User: How can a small binder grip a site that mixes oily side chains, charged groups and exposed backbone, when every polar atom it buries must give up water? The target is a single-stranded DNA-binding protein from Acidobacteriaceae, and the design is a 65-residue minibinder.

Target: MSLFRNTVKLRGFLGRDAEVPPMKRTDKDPYLVLTVCMDDGVWWRPANEWLSHGGWFRVICPGAGFCASLREMKQGDYVEIKGRLIIHHYAEVNLNQPVYEVHASRVRKLDIPPVGVIENYDG

Starting binder: MKFSESQLRELTSLIRIAFSIVQDDPHVKVSPEAIRKVLEEIAAKGGRVTFAEIMELVKEELAKQ

Model: It has to match both shape and polarity. Initially, the binder's first helix lays L11, L14, I17 and I21 across a surface including target F13, C37 and V115, while F51 and M55 on its third helix meet target G76. Every binding effect described here is a prediction drawn from computed structures, with nothing measured. Each round starts from the best design so far, the template.

User: Quick sanity check on F to Y at position 51 with M to K at position 55: gain, loss, or wash?

Model: A large predicted loss. Binder F51 rests on target F13 and G76, with binder M55 alongside. Adding a hydroxyl and a charge may spoil this nonpolar contact, but the variant cannot be placed reliably enough to tell.

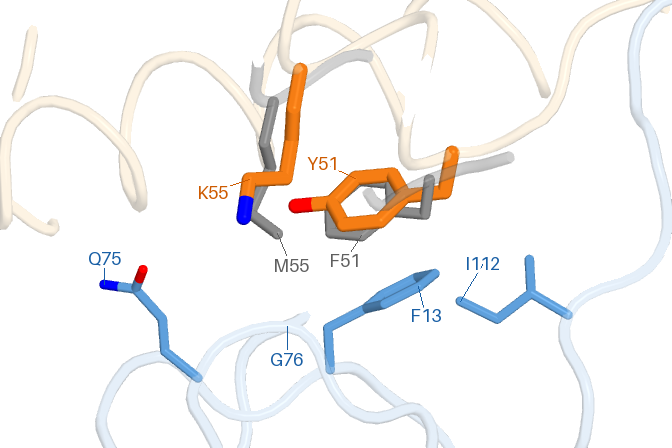
F to Y at position 51 and M to K at position 55, with old side chains gray, new ones orange, and target F13, Q75, G76 and I112 blue. Dashes in these pictures mark polar contacts in a single prediction; the discussion ignores those that don't recur across predictions.

User: Does V to F at position 49 with M to A at position 55 improve binding?

Model: No, a predicted regression. Binder loop position 49 keeps its backbone hydrogen bond to target V115, but A55 loses methionine's contact with target G76. Alanine may be too short, though either replacement could be responsible.

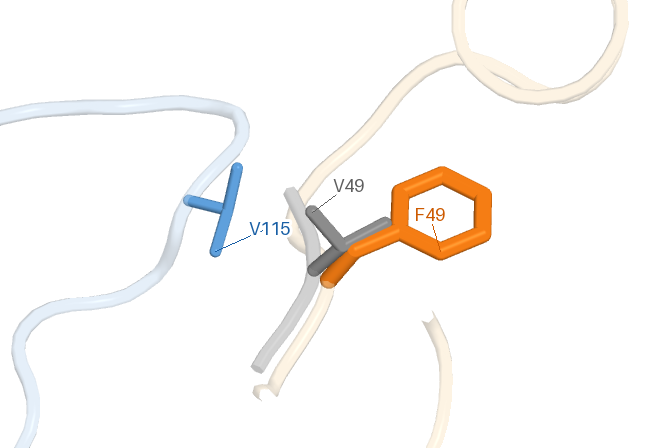
V to F at position 49, beside target V115.

User: Does M to Y at position 1 with K to N at position 2 compromise binding?

Model: No, it is predicted to match the template, which stays. Binder M1 lies against target I118, whereas Y1 only grazes target G116. Position 2 has no lasting contact either way, suggesting that this tip contributes little.

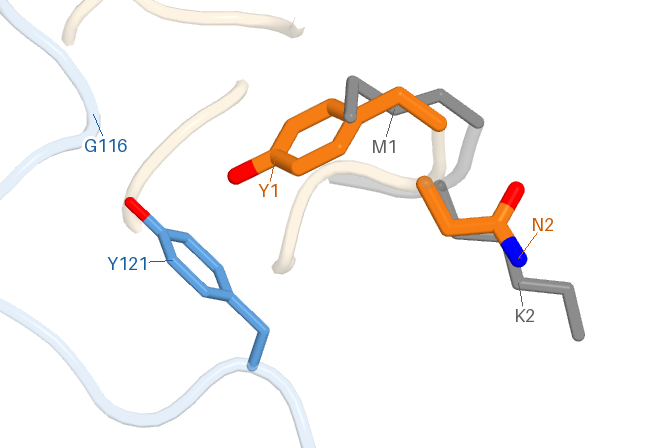
M to Y at position 1 and K to N at position 2, near target G116 and Y121, with the old binder overlaid on the new pose.

User: R to I at position 16 with P to I at position 26: gain, loss, or wash?

Model: A modelled loss. The new isoleucines still meet target W50 and W56, respectively, but binder R16's salt bridge to target D39 disappears. That lost charge pair is a plausible cost, although contacts also shift elsewhere.

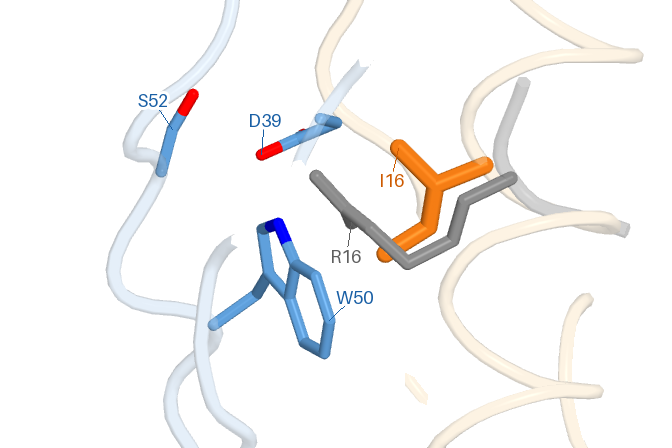
R to I at position 16, with target D39, W50 and S52.

User: Is Q to G at position 7 with F to Y at position 51 an improvement?

Model: No, a computed regression. Binder Y51 keeps target F13 and G76 and adds I112, while G7 loses glutamine's faint touch on target V117 and I118. Glycine may loosen the first helix, or tyrosine's hydroxyl may be costly to bury.

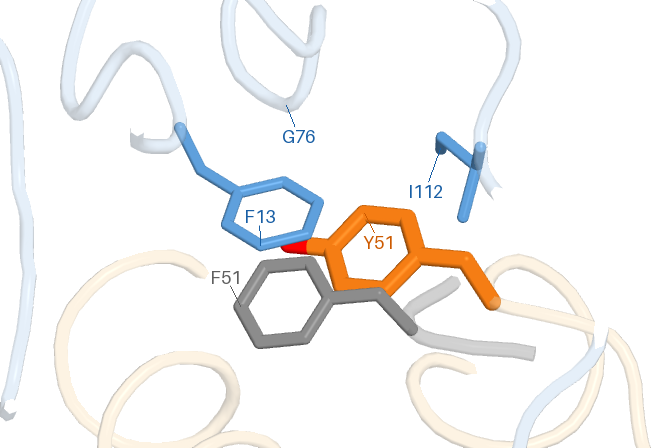
F to Y at position 51, with target F13, G76 and I112.

User: Does E to A at position 10 with I to L at position 21 compromise binding?

Model: Yes, predicted binding weakens. Binder A10 only brushes target V115, where E10 has no steady partner. Binder L21 keeps target G15 and Q75 but trades C37 for W56, suggesting that leucine's different branching changes the fit.

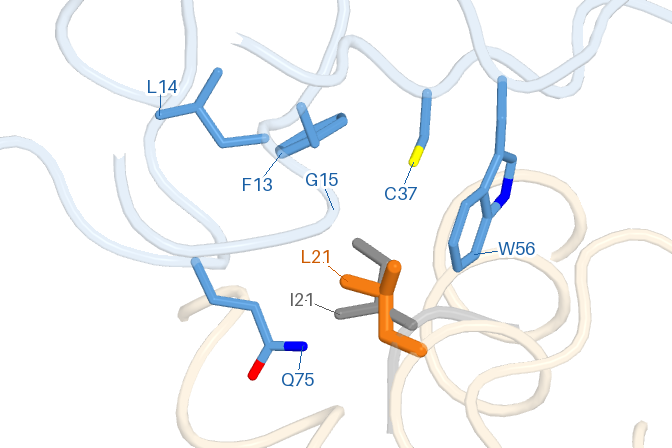
I to L at position 21, with target G15, C37, W56 and Q75.

User: And I to L at position 21 alone: gain, loss, or wash?

Model: A large predicted loss, with no dependable bound arrangement. Isoleucine branches nearer the backbone, a shape that seems to suit target G15, C37 and Q75. The contacts do not explain why leucine fares less badly alongside binder A10.

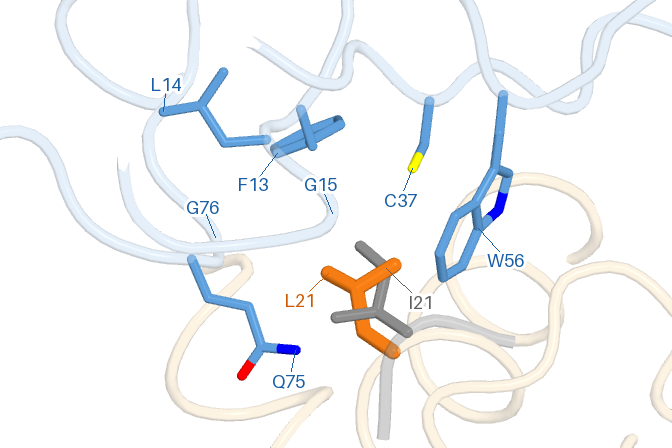
I to L at position 21, with target F13, G15, C37, Q75 and G76.

User: Does S to R at position 13 improve binding?

Model: Yes, a predicted improvement, and this becomes the template. On the first helix, binder S13 scarcely reaches target D39 and W50. R13 lies against both and hydrogen-bonds to the D39 backbone, while binder R9 picks up target W43. Arginine probably helps by combining a long packing surface with hydrogen-bond donors at its tip.

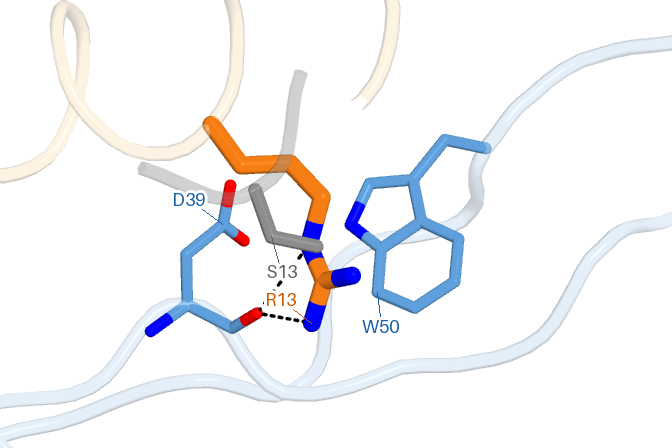
S to R at position 13, with target D39 and W50.

User: Does S to K at position 6 compromise binding relative to that template?

Model: No, it matches it in the predictions and is not carried forward. Neither serine nor lysine finds a steady target partner from this spot early in the first helix.

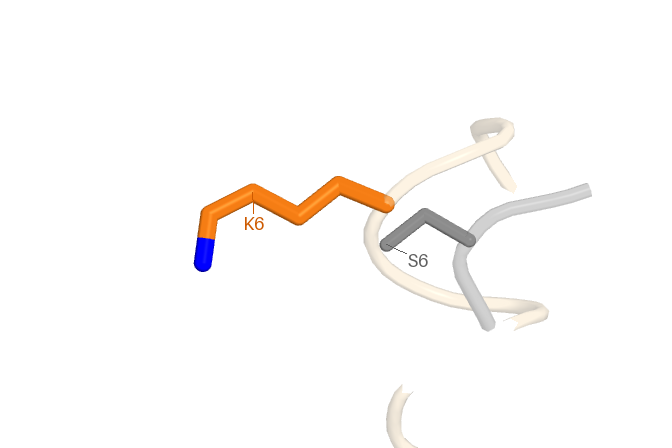
S to K at position 6, with no target residue close enough to draw.

User: Quick check on R to M at position 16 with F to M at position 51: gain, loss, or wash?

Model: A computed loss. Binder M16 touches target W50 but cannot form the salt bridge to target D39, and binder R13 loses its hydrogen bond there. Binder M51 still meets target F13 and G76, though without a ring. Either change could matter.

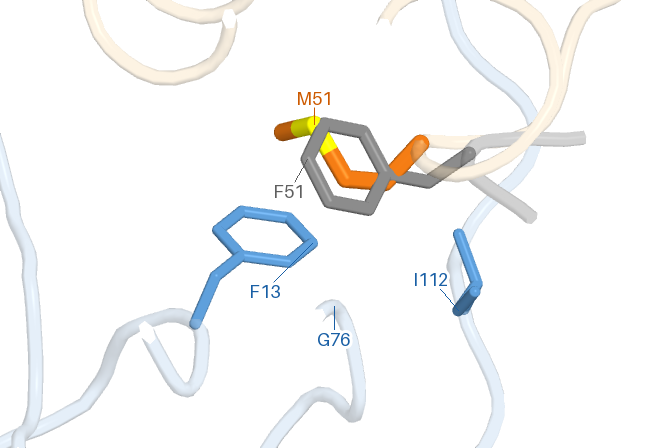
F to M at position 51, with target F13, G76 and I112.

User: Does E to I at position 10 with I to T at position 17 represent an improvement?

Model: Yes, a modelled improvement, and both replacements join the template. Binder I10 reaches target G123, whereas E10 has no regular contact. T17 only skims target C37 and M38, which I17 presses against. Removing a negative charge near the target's acidic tail may help, but neither replacement is tested alone.

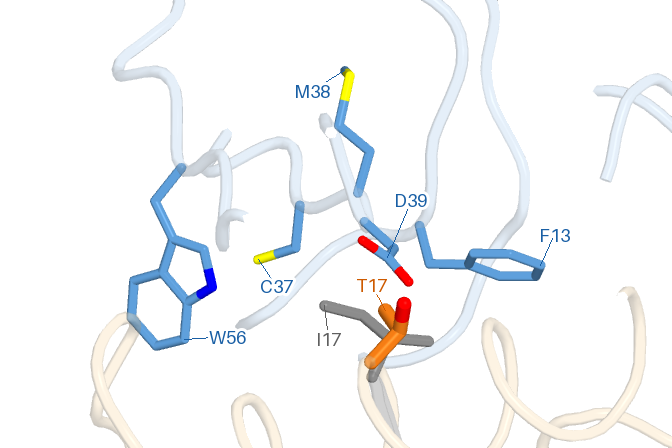
I to T at position 17, with target F13, C37, M38 and D39.

User: Does L to H at position 14 with R to M at position 16 compromise binding?

Model: Yes, severely in the predictions, leaving no trustworthy placement. In the template, binder L14 sits on target F13 and V115, while binder R16 makes only glancing contacts. Polar histidine may suit that oily patch poorly, though its effect is not isolated.

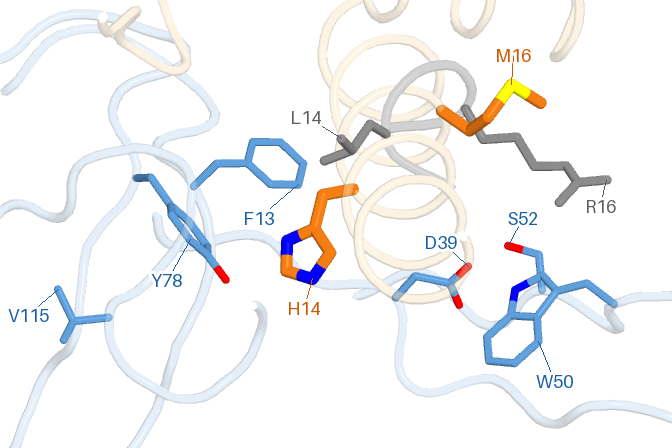
L to H at position 14 and R to M at position 16, with target F13, D39, W50 and V115.

User: L to Y at position 14 with D to S at position 24: gain, loss, or wash?

Model: A predicted loss. Binder Y14 retains target F13 and V115, but S24 in the loop gives up aspartate's salt bridge to target R16 and most of its contact with target W56. The template's salt bridge between binder R13 and target D39 also goes, so weaker charge pairing may contribute.

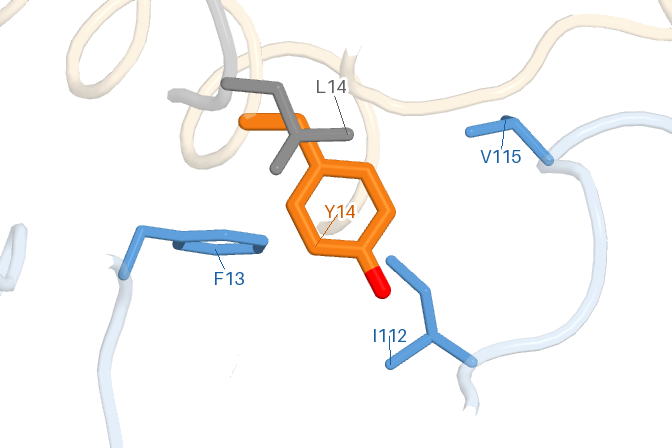
L to Y at position 14, with target F13, I112 and V115.

User: Does R to E at position 13 with M to R at position 55 improve binding?

Model: No, a large predicted regression, and the binder shifts on the target. E13 loses arginine's hold on target D39 and W50, plausibly through repulsion from the aspartate. Binder R55 also only grazes target Q75 and G76, where methionine sits closely.

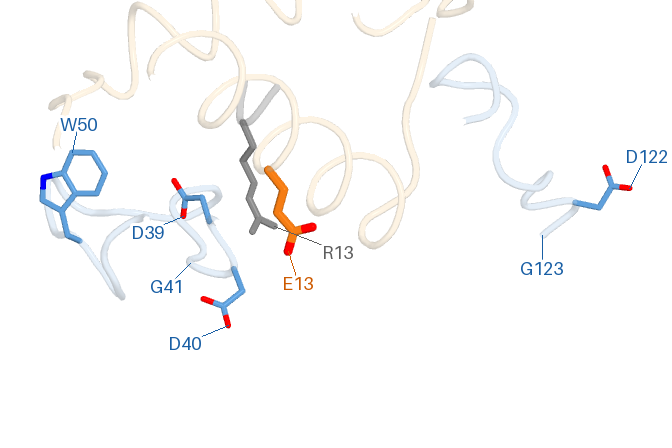
R to E at position 13, with target D39, D40, W50 and D122.

User: Does L to Y at position 11 with R to Y at position 13 compromise binding?

Model: Yes, computed binding falls sharply. Binder Y11 keeps leucine's contact with target V115. Y13 meets target W50 and hydrogen-bonds to the G41 backbone, but loses arginine's links to target D39. A neutral ring may be a poor substitute there, and bulk at position 11 may add to the cost.

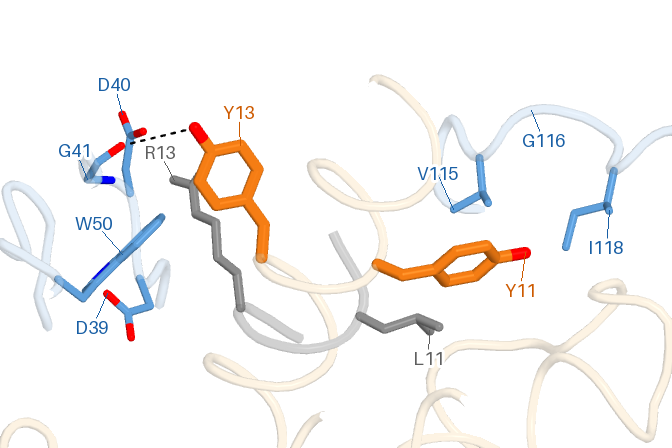
R to Y at position 13 and L to Y at position 11, with target D39, G41, W50 and V115.

User: R to A at position 13 with V to I at position 49: gain, loss, or wash?

Model: A modelled loss. Binder I49 preserves valine's contacts with target V115. A13 still touches target W50 but loses the hydrogen bond and salt bridge to target D39, the likelier cost. Binder R9 gains a salt bridge to target D40, perhaps compensating in part.

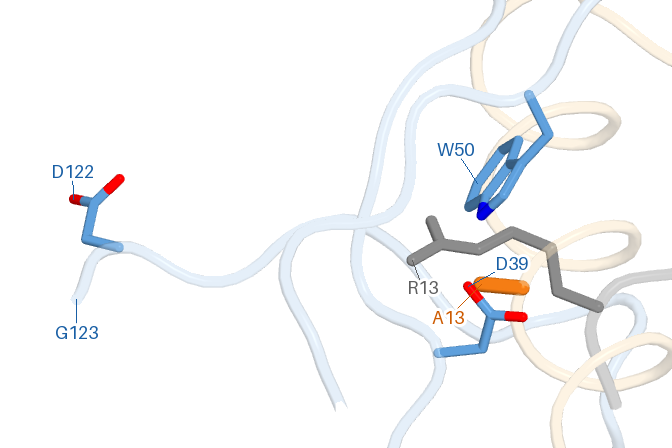
R to A at position 13, with target D39, W50, D122 and G123.

User: Is R to E at position 9 with P to T at position 26 an improvement?

Model: No, a predicted regression. Binder E9 loses only a faint contact with target W43, and T26 meets target W56 as proline does, so the contacts explain little. Added negative charge near an acidic surface, or a floppier loop, might be responsible.

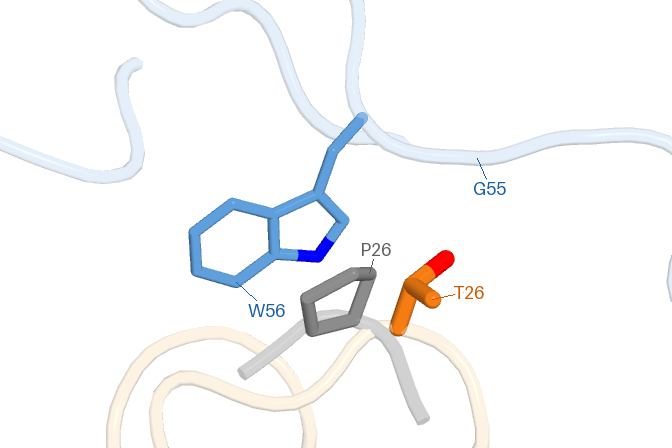
P to T at position 26, with target G55 and W56.

User: Does S to K at position 6 with L to M at position 11 compromise binding?

Model: No, it is a predicted improvement and becomes the template. Unlike S6, binder K6 hydrogen-bonds to the backbone of target E119 and Y121, while M11 keeps leucine's contact with target V115. Binder Q7 and R13 gain hydrogen bonds to the backbone of target G116 and G123, respectively, suggesting a better-held tail. K6 alone is a wash on an earlier template, so any benefit from it may depend on M11 or the intervening replacements.

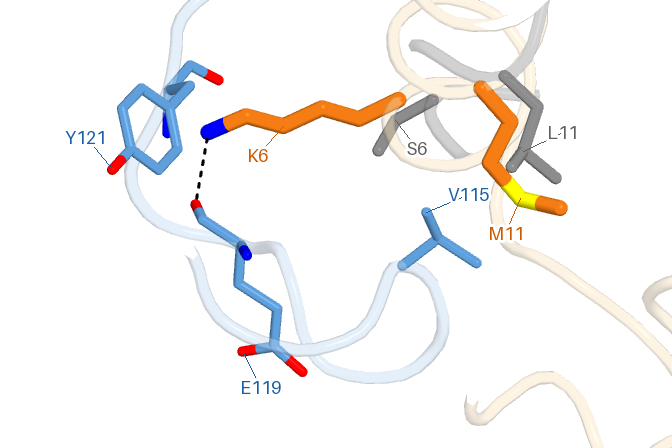
S to K at position 6 and L to M at position 11, with target V115, E119 and Y121.

User: Which design comes out best overall?

Model: That template, carrying K6, I10, M11, R13 and T17. It is predicted to bind far better than the start, with a confidently modelled interface.

Final binder: MKFSEKQLRIMTRLIRTAFSIVQDDPHVKVSPEAIRKVLEEIAAKGGRVTFAEIMELVKEELAKQ

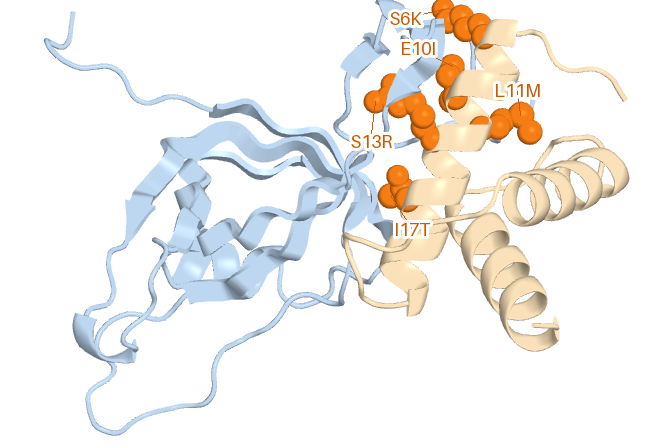
The whole final complex, with the target pale blue, the binder pale orange, and side chains that differ from the start as orange spheres.

User: What does this target want from a binder?

Model: The predictions favor a nonpolar center bordered by polar contacts. The clearest evidence, from single replacements, supports arginine at binder position 13 against target D39 and W50, and isoleucine at position 21 against target G15, C37 and Q75.

The rest is less certain because it comes from paired replacements. The favored design sets nonpolar L14, F51 and M55 over the patch around target F13 and G76, pairs acidic D24 with target R16, and keeps P26 against target W56 and the small T17 against target C37. Along the target's tail, binder I10 meets I118 and Y121, binder M11 meets V115, and binder K6, Q7 and V49 hydrogen-bond to exposed backbone.

The predictions argue against leucine at binder position 21 and, more tentatively, against giving up binder R13, R16 or D24, placing acids at positions 9 or 13, or adding polarity at positions 14, 51 or 55.